A histidine, whose ring can both pack against side chains and form hydrogen bonds, sits in a loop just past a short strand of the target, the regulatory protein FmdB zinc ribbon domain-containing protein from Pseudomonadota.

Target sequence: MVGNEEKYRRMALRRAEGYREPSPPKRPVAAAESYLVAHACFTCRKSFKVHPREEGKAKCPSCAGELHVMGRSFKAPPMKDKEQWMKVQALFAHGLRFFSYRSYPGAPKLPARFKEVERFVAEHPNHPFRVAEPNIRLQPTG

Starting minibinder, 63 residues: RDEAEEYMYSLYFYLGRRLREAGVDFDAYYYENDEEGLLAVIIIIRLPDGYYYRYDYYYYRQQ

Predicted structure:
Amino acid sequence: MVGNEEKYRRMALRRAEGYREPSPPKRPVAAAESYLVAHACFTCRKSFKVHPREEGKAKCPSCAGELHVMGRSFKAPPMKDKEQWMKVQALFAHGLRFFSYRSYPGAPKLPARFKEVERFVAEHPNHPFRVAEPNIRLQPTG
Amino acid sequence: RDEAEEYMYSLYFYLGRRLREAGVDFDAYYYENDEEGLLAVIIIIRLPDGYYYRYDYYYYRQQ
Repeated sequence: MVGNEEKYRRMALRRAEGYREPSPPKRPVAAAESYLVAHACFTCRKSFKVHPREEGKAKCPSCAGELHVMGRSFKAPPMKDKEQWMKVQALFAHGLRFFSYRSYPGAPKLPARFKEVERFVAEHPNHPFRVAEPNIRLQPTG
Repeated sequence: RDEAEEYMYSLYFYLGRRLREAGVDFDAYYYENDEEGLLAVIIIIRLPDGYYYRYDYYYYRQQ
């Protein structure tokens, strides 16, 4: 196969700050919109909302790496906040997911700083947010 | 959700619906970058032989 194939095309729909459309497209009834789930790429320090998959894993659109399902209450740190992303990744690697404290009253609050993660996990071996097996391969490398 | 989020969320679902109706093999992503005031919908259309097209739809908030 030989030819001019568009392997990668970016289309900027709008770049004007404060741009307003006369009206947005009509939307379907919104039930399906509630099923977008926050995923994270720890390499790119980005979070994307994507439909959950029954098979396979979503890939990061920036680097093609694995996207990780974070939990319904995940809020991504700013991309340049490397320390907070290391904290999030370390908690994730210990098997924690990011749920609402309303759903788990009494759950100990997650640590504010990356350096606190190892002690936190050791002090709370039965934390309700820990719903997956630990995966040392996912630990941040700094 | 503010007006920009409503618009881009609607675009995400509209494009996804049209592509599914057309039988296209695709992935769709919703992305925000608060530092830049950027909202994005990203569409990856997968082709045979591992090739793909990527389409980015950007909206920048007023600062």

Every statement about binding here is drawn from computed structures, and neither structures nor outcomes have been measured. Each step makes one mutation in the baseline, the best design so far.

Problem. How does D56Y, in the binder's third strand, look for binding?

Solution. Poor; predicted binding deteriorates. Binder Asp56 has no steady partner on the target, and the tyrosine only grazes target Ala12, Leu13 and Arg14. The binder shifts, bringing its Ile42 against target Phe48 but losing contacts with target Ala32 and Glu33, including a salt bridge from binder Arg1. The trade appears unfavourable, and Asp56 stays.

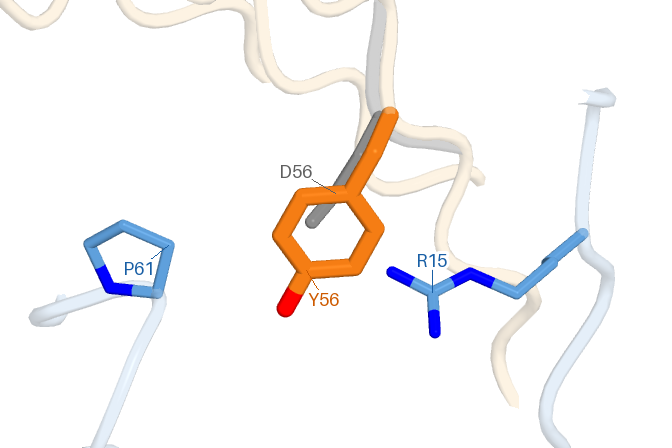
D56Y near target Arg15 and Pro61, with the old binder laid onto the new pose, the old side chain gray, the new one orange and target residues blue. The close-ups each come from a single predicted structure, whose polar contacts are dashed; a bond that most other predictions lack is treated as absent in the text.

Problem. How is the thermodynamic favourability of binding affected by I42Q, in the binder's second strand?

Solution. It is predicted to go down sharply. Binder Ile42 rests against target Pro61, a natural pairing of nonpolar surfaces. With glutamine the complex cannot be modelled reliably, so its contacts are unknown. A polar amide is plausibly a poor match for the proline ring. The baseline keeps Ile42.

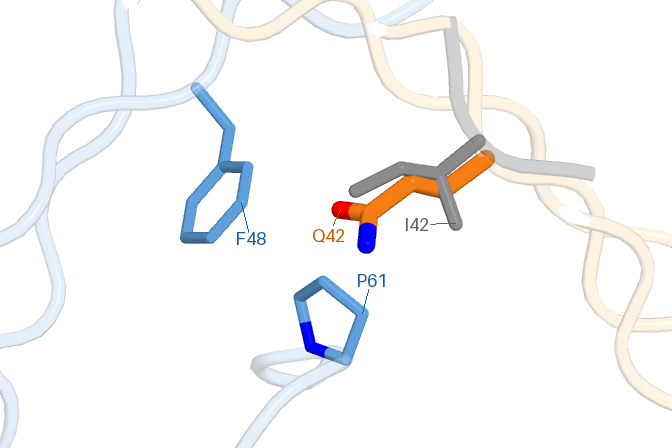
I42Q with target Phe48 and Pro61.

Problem. Might the Y12N variant be expected to bind the target more poorly?

Solution. No; predicted binding is similar. Tyr12, in the binder's helix, lies against target Leu36 and His51, while the shorter asparagine keeps only Leu36. As the pose adjusts, binder Phe13 leaves that leucine, but binder Glu6, Tyr9 and Tyr14 meet target Val29, Lys49 and Arg27, respectively. Gains may offset losses, and the baseline stands.

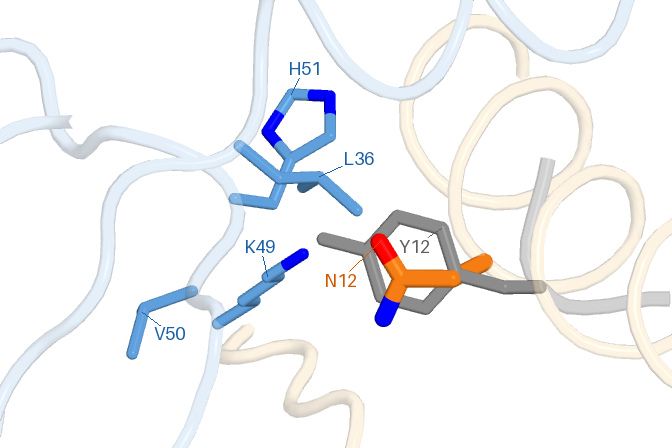
Y12N with target Leu36, Lys49, Val50 and His51.

Problem. Is Q63N likely to make the binder stickier toward the target?

Solution. No, modelled binding is essentially unchanged. Position 63 ends the binder's chain, and neither amide side chain holds a lasting contact with the target. A shift in pose separates binder Tyr9 from target Glu33 at no evident cost. Gln63 remains.

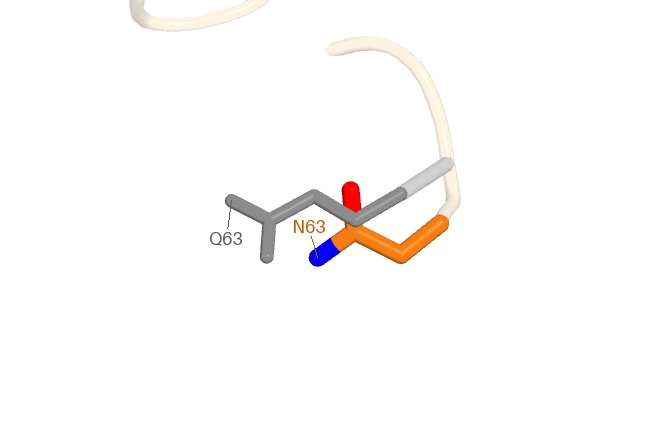
Q63N, with the old binder laid onto the new pose and no target residue close enough to draw.

Problem. What's the likely effect of Q63V?

Solution. No real change in binding is predicted. Valine makes the binder's tip nonpolar, but it engages the target no more than glutamine does. The binder moves and its Tyr51 leaves target Lys7, which suggests that this contact matters little. The mutation is not kept.

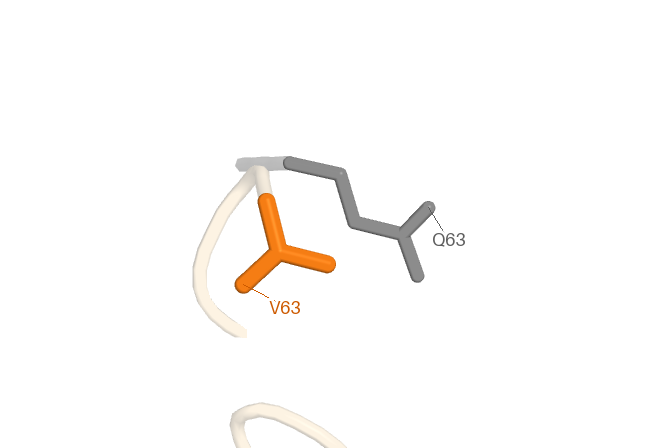
Q63V, with the old binder overlaid on the new pose and no target residue in drawing range.

Problem. Would Y9M, in the binder's helix, disrupt binding to the target?

Solution. No, computed binding looks undisturbed. Binder Tyr9 leans on target Glu33 and Leu36, and methionine preserves the hydrophobic contact with the leucine, which may suffice here. The altered pose also puts binder Arg46 near the like-charged target Arg53 and parts binder Tyr51 from target Lys7. The baseline retains Tyr9.

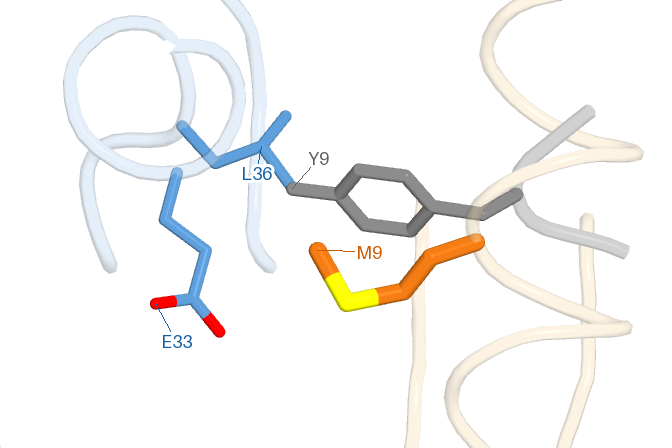
Y9M with target Glu33 and Leu36.

Problem. How does Q63E look for binding?

Solution. Unremarkable, with predicted binding about the same. Like glutamine, glutamate at the binder's end finds no steady partner. The pose shifts, shedding contacts with target Lys7, Ala32 and Glu33 without apparent penalty. Amide, nonpolar and acidic side chains all fare alike here, as suits a position outside the interface. Gln63 stays.

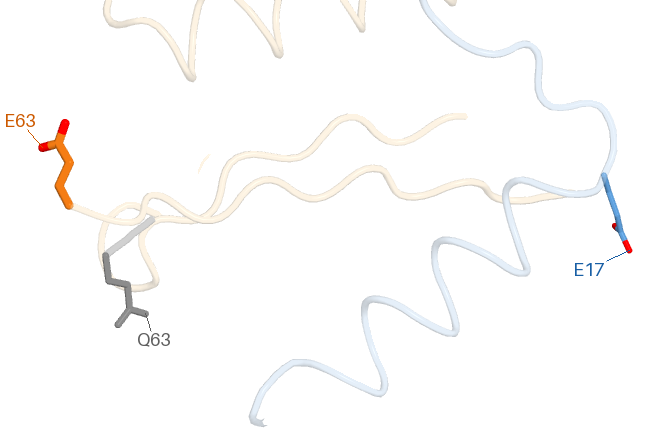
Q63E with target Glu17.

Problem. How is the thermodynamic favourability of binding affected by Y58K, in the binder's third strand?

Solution. It goes up in the prediction. Binder Tyr58 lies against target Arg15, whereas the lysine merely brushes target Arg20. In the new pose, binder Phe13 meets target Ser34 and binder Tyr30 meets target Leu36, while some contacts with target Ala32 and Glu33 lapse, including the salt bridge. The benefit may come from this repositioning, since the lysine itself touches so little. Y58K enters the baseline.

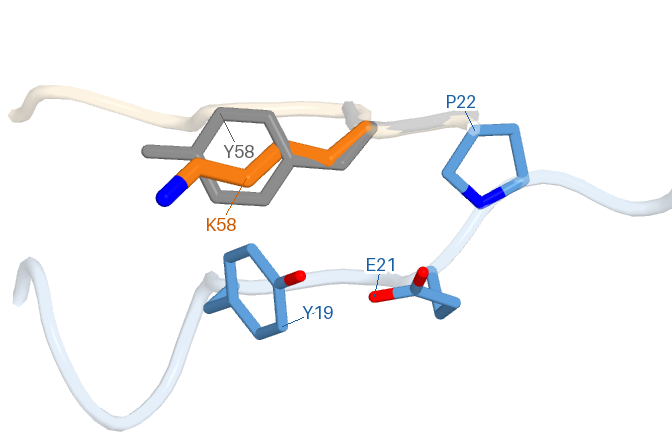
Y58K near target Tyr19, Glu21 and Pro22, with the old binder laid onto the new pose.

Problem. Might the R54D variant be expected to bind the target more poorly?

Solution. Yes, poorer binding is expected. Arg54, in the binder's third strand, hydrogen-bonds to the backbone of target Pro61. Aspartate is short, cannot donate such a bond through its side chain, and makes no stable contact. Binder Ile44 reaches the proline as the pose changes, but binder Tyr30 loses target Leu36. The missing hydrogen bond is a plausible cause, and Arg54 is retained.

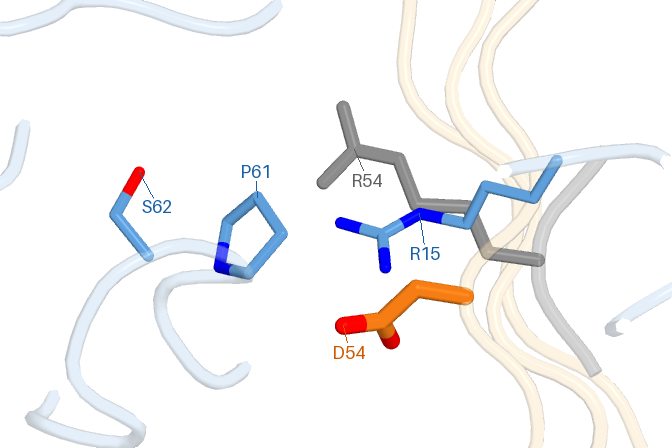
R54D with target Arg15, Pro61 and Ser62.

Problem. Is S10Y, in the helix, likely to make the binder stickier toward the target?

Solution. Yes, it is predicted to be stickier. Binder Ser10 skims target Pro28 and Val29, and the tyrosine just reaches target Pro25. Aromatic rings often pair well with proline, but this touch is light, and the shifted pose drops a hydrogen bond from binder Tyr9 to target Lys49. The contacts leave the gain unexplained. S10Y is carried forward alongside Y58K.

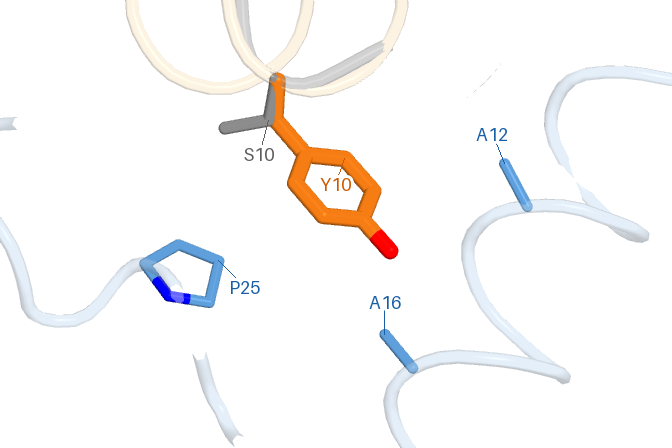
S10Y near target Ala12, Ala16 and Pro25, with the old binder superimposed on the new pose.

Problem. What's the likely effect of E35W, in a binder loop?

Solution. A large loss in binding is predicted. Binder Glu35 grazes target Pro78, and tryptophan makes similarly faint contact with target Lys80. The pose moves, and binder Tyr9 even regains its hydrogen bond to target Lys49, so the contacts do not account for the drop. Perhaps an acid suits the neighbourhood of a lysine better than a big ring with little to bury against. Glu35 stays.

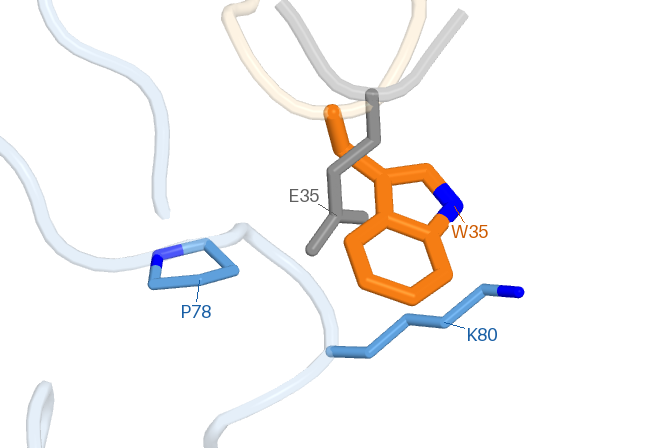
E35W with target Pro78 and Lys80.

Problem. Would F13Y, in the binder's helix, disrupt binding to the target?

Solution. Yes, modelled binding is weakened. Binder Phe13 nestles among target Glu33, Ser34, Leu36 and His51. Tyrosine keeps the leucine and histidine but trades the others for target Ala32, hydrogen-bonding to its backbone. Binder Tyr9 also bonds to target Lys49 in the shifted pose. New hydrogen bonds need not be a net gain: the hydroxyl must give up water and may displace the ring. The baseline keeps Phe13.

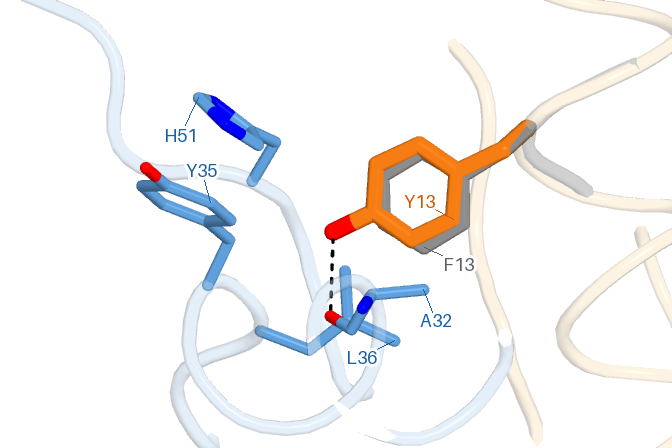
F13Y among target Ala32, Tyr35, Leu36 and His51, with the old binder laid onto the new pose.

Problem. How does Y9F look for binding?

Solution. Very poor; predicted binding deteriorates greatly. In this baseline, binder Tyr9 contacts target Ser34 and Leu36, while phenylalanine, in a shifted pose, holds only the leucine. It is tempting to blame the missing hydroxyl, yet methionine also lacks one and is tolerated in the starting design. The position may have grown more demanding in the present baseline, though the contacts do not settle this. Tyr9 remains.

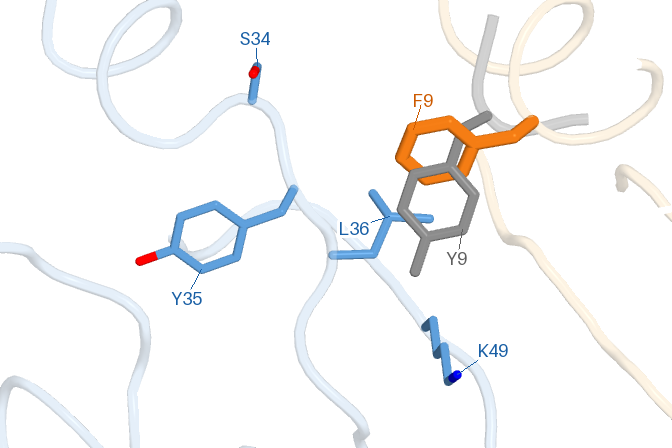
Y9F with target Ser34, Tyr35, Leu36 and Lys49.

Problem. How is the thermodynamic favourability of binding affected by K58E?

Solution. It is computed to go down. Binder Lys58 has no persistent target contact in this baseline, and glutamate makes none either. Reversing the charge could act at a distance or through the accompanying change in pose, but no direct contact explains the result. Lys58 is kept.

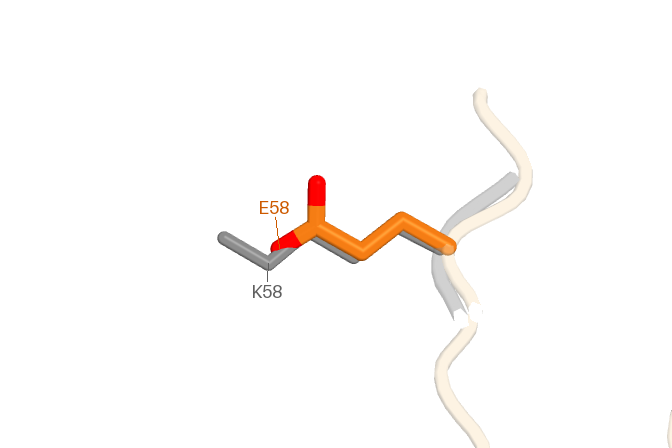
K58E, with the old binder overlaid on the new pose and no target residue near enough to show.

Problem. Might the Y30T variant be expected to bind the target more poorly?

Solution. Yes, far poorer binding is expected. Tyr30, in the binder's first strand, forms a backbone-to-backbone hydrogen bond with target Lys49 and presses against both that lysine and target Leu36. Threonine keeps the bond but loses the packing. Elsewhere, binder Tyr12 and Phe13 give up some contacts, and additions such as a salt bridge from binder Asp25 to target Arg53 do not compensate. Strand pairing alone seems insufficient without the large side chain, and Tyr30 stays.

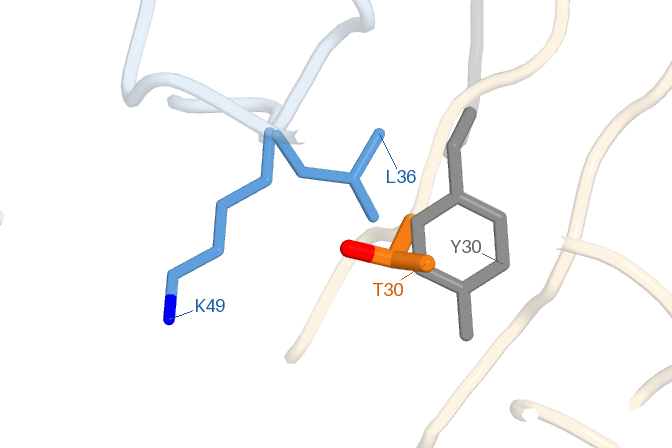
Y30T with target Leu36 and Lys49.

Problem. Is R18W, in the helix, likely to make the binder stickier toward the target?

Solution. No, it is predicted to be much less sticky. Binder Arg18 has no regular target partner, whereas tryptophan settles against target Arg15. The binder moves, restoring contacts with target Glu33 but pulling its Phe13 off target Ser34 and its Tyr30 off target Leu36. A ring beside an arginine is often favourable, but here it may draw the binder into a poorer overall pose. Arg18 is retained.

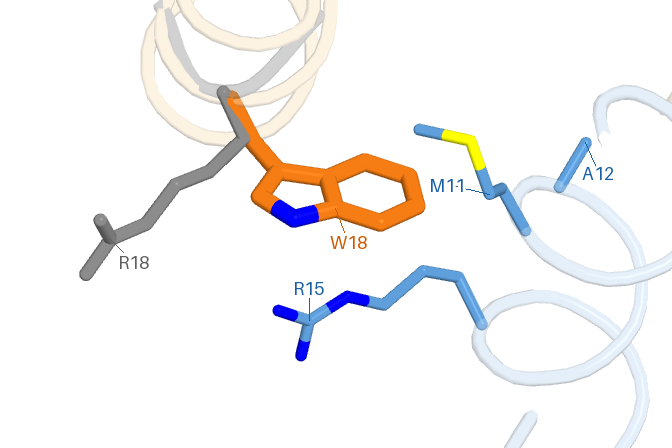
R18W near target Met11, Ala12 and Arg15, with the old binder laid onto the new pose.

Problem. What's the likely effect of G16Y, in the binder's helix?

Solution. A gain in binding is predicted. Binder Gly16 has no side chain and no steady target contact, while tyrosine both lies against target His51 and hydrogen-bonds to it. This apparently outweighs what the shift in pose costs: binder Phe13 leaves target Glu33 and Ser34, and binder Tyr30 leaves target Leu36. Replacing glycine may also steady the helix. G16Y joins the baseline.

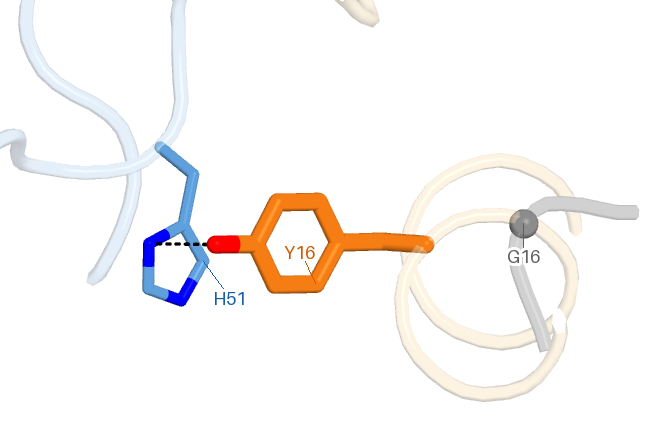
G16Y with target His51.

Problem. Would Y16Q disrupt binding to the target?

Solution. Yes, predicted binding suffers. Glutamine still touches target His51 but does not reproduce the tyrosine's hydrogen bond. Binder Phe13 and Tyr30 return to target Ser34 and Leu36, respectively, without making up the difference. Since tyrosine outranks both glycine and glutamine, its combination of ring and hydrogen bond probably matters, though their shares cannot be separated. Tyr16 stays.

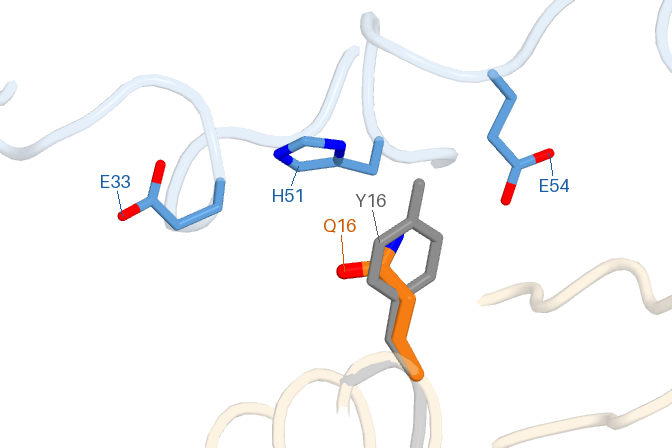
Y16Q near target Glu33, His51 and Glu54, with the old binder superimposed on the new pose.

The best design overall carries S10Y, G16Y and Y58K, and is predicted to bind far better than the start.

Final sequence: RDEAEEYMYYLYFYLYRRLREAGVDFDAYYYENDEEGLLAVIIIIRLPDGYYYRYDYKYYRQQ

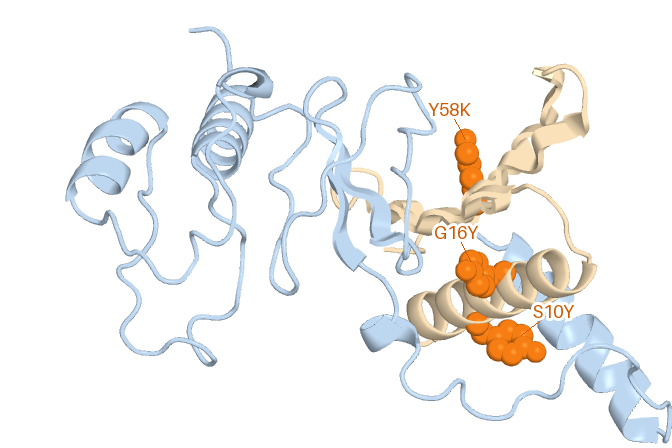
The whole final complex, with the target pale blue, the binder pale orange and the side chains that differ from the start as orange spheres.

Against this target, the predictions favour a binder that pairs with the target's strand and covers it with aromatic side chains. Binder Tyr30 supplies the backbone hydrogen bond and packing at target Lys49. Its neighbours Tyr29 and Tyr31 cover target Phe48, and binder Asp27 forms a salt bridge with target Arg53, though no step tests these positions. At target Pro61, the favoured partners are a nonpolar side chain at binder position 42 and a long hydrogen-bond donor at 54, here isoleucine and arginine.

Along the binder's helix, the predictions favour an aromatic face toward target Leu36 and His51, with tyrosine at 9, phenylalanine at 13 and a hydrogen-bonding tyrosine at 16. Binder Tyr12 shares this face, though the starting design tolerates asparagine there, as it does methionine at 9. Binder Tyr10, which lies against target Val29 in the final complex, and binder Lys58 are preferred for less evident reasons, while position 63 appears indifferent.

The predictions weigh against trimming binder Tyr30 to threonine, putting glutamine at 42 or 16, placing acids at 54 or 58, and exchanging tyrosine and phenylalanine at 9 or 13. They also disfavour bulky rings at binder positions 18, 35 and 56, so an added aromatic side chain needs a suitable partner, such as target His51.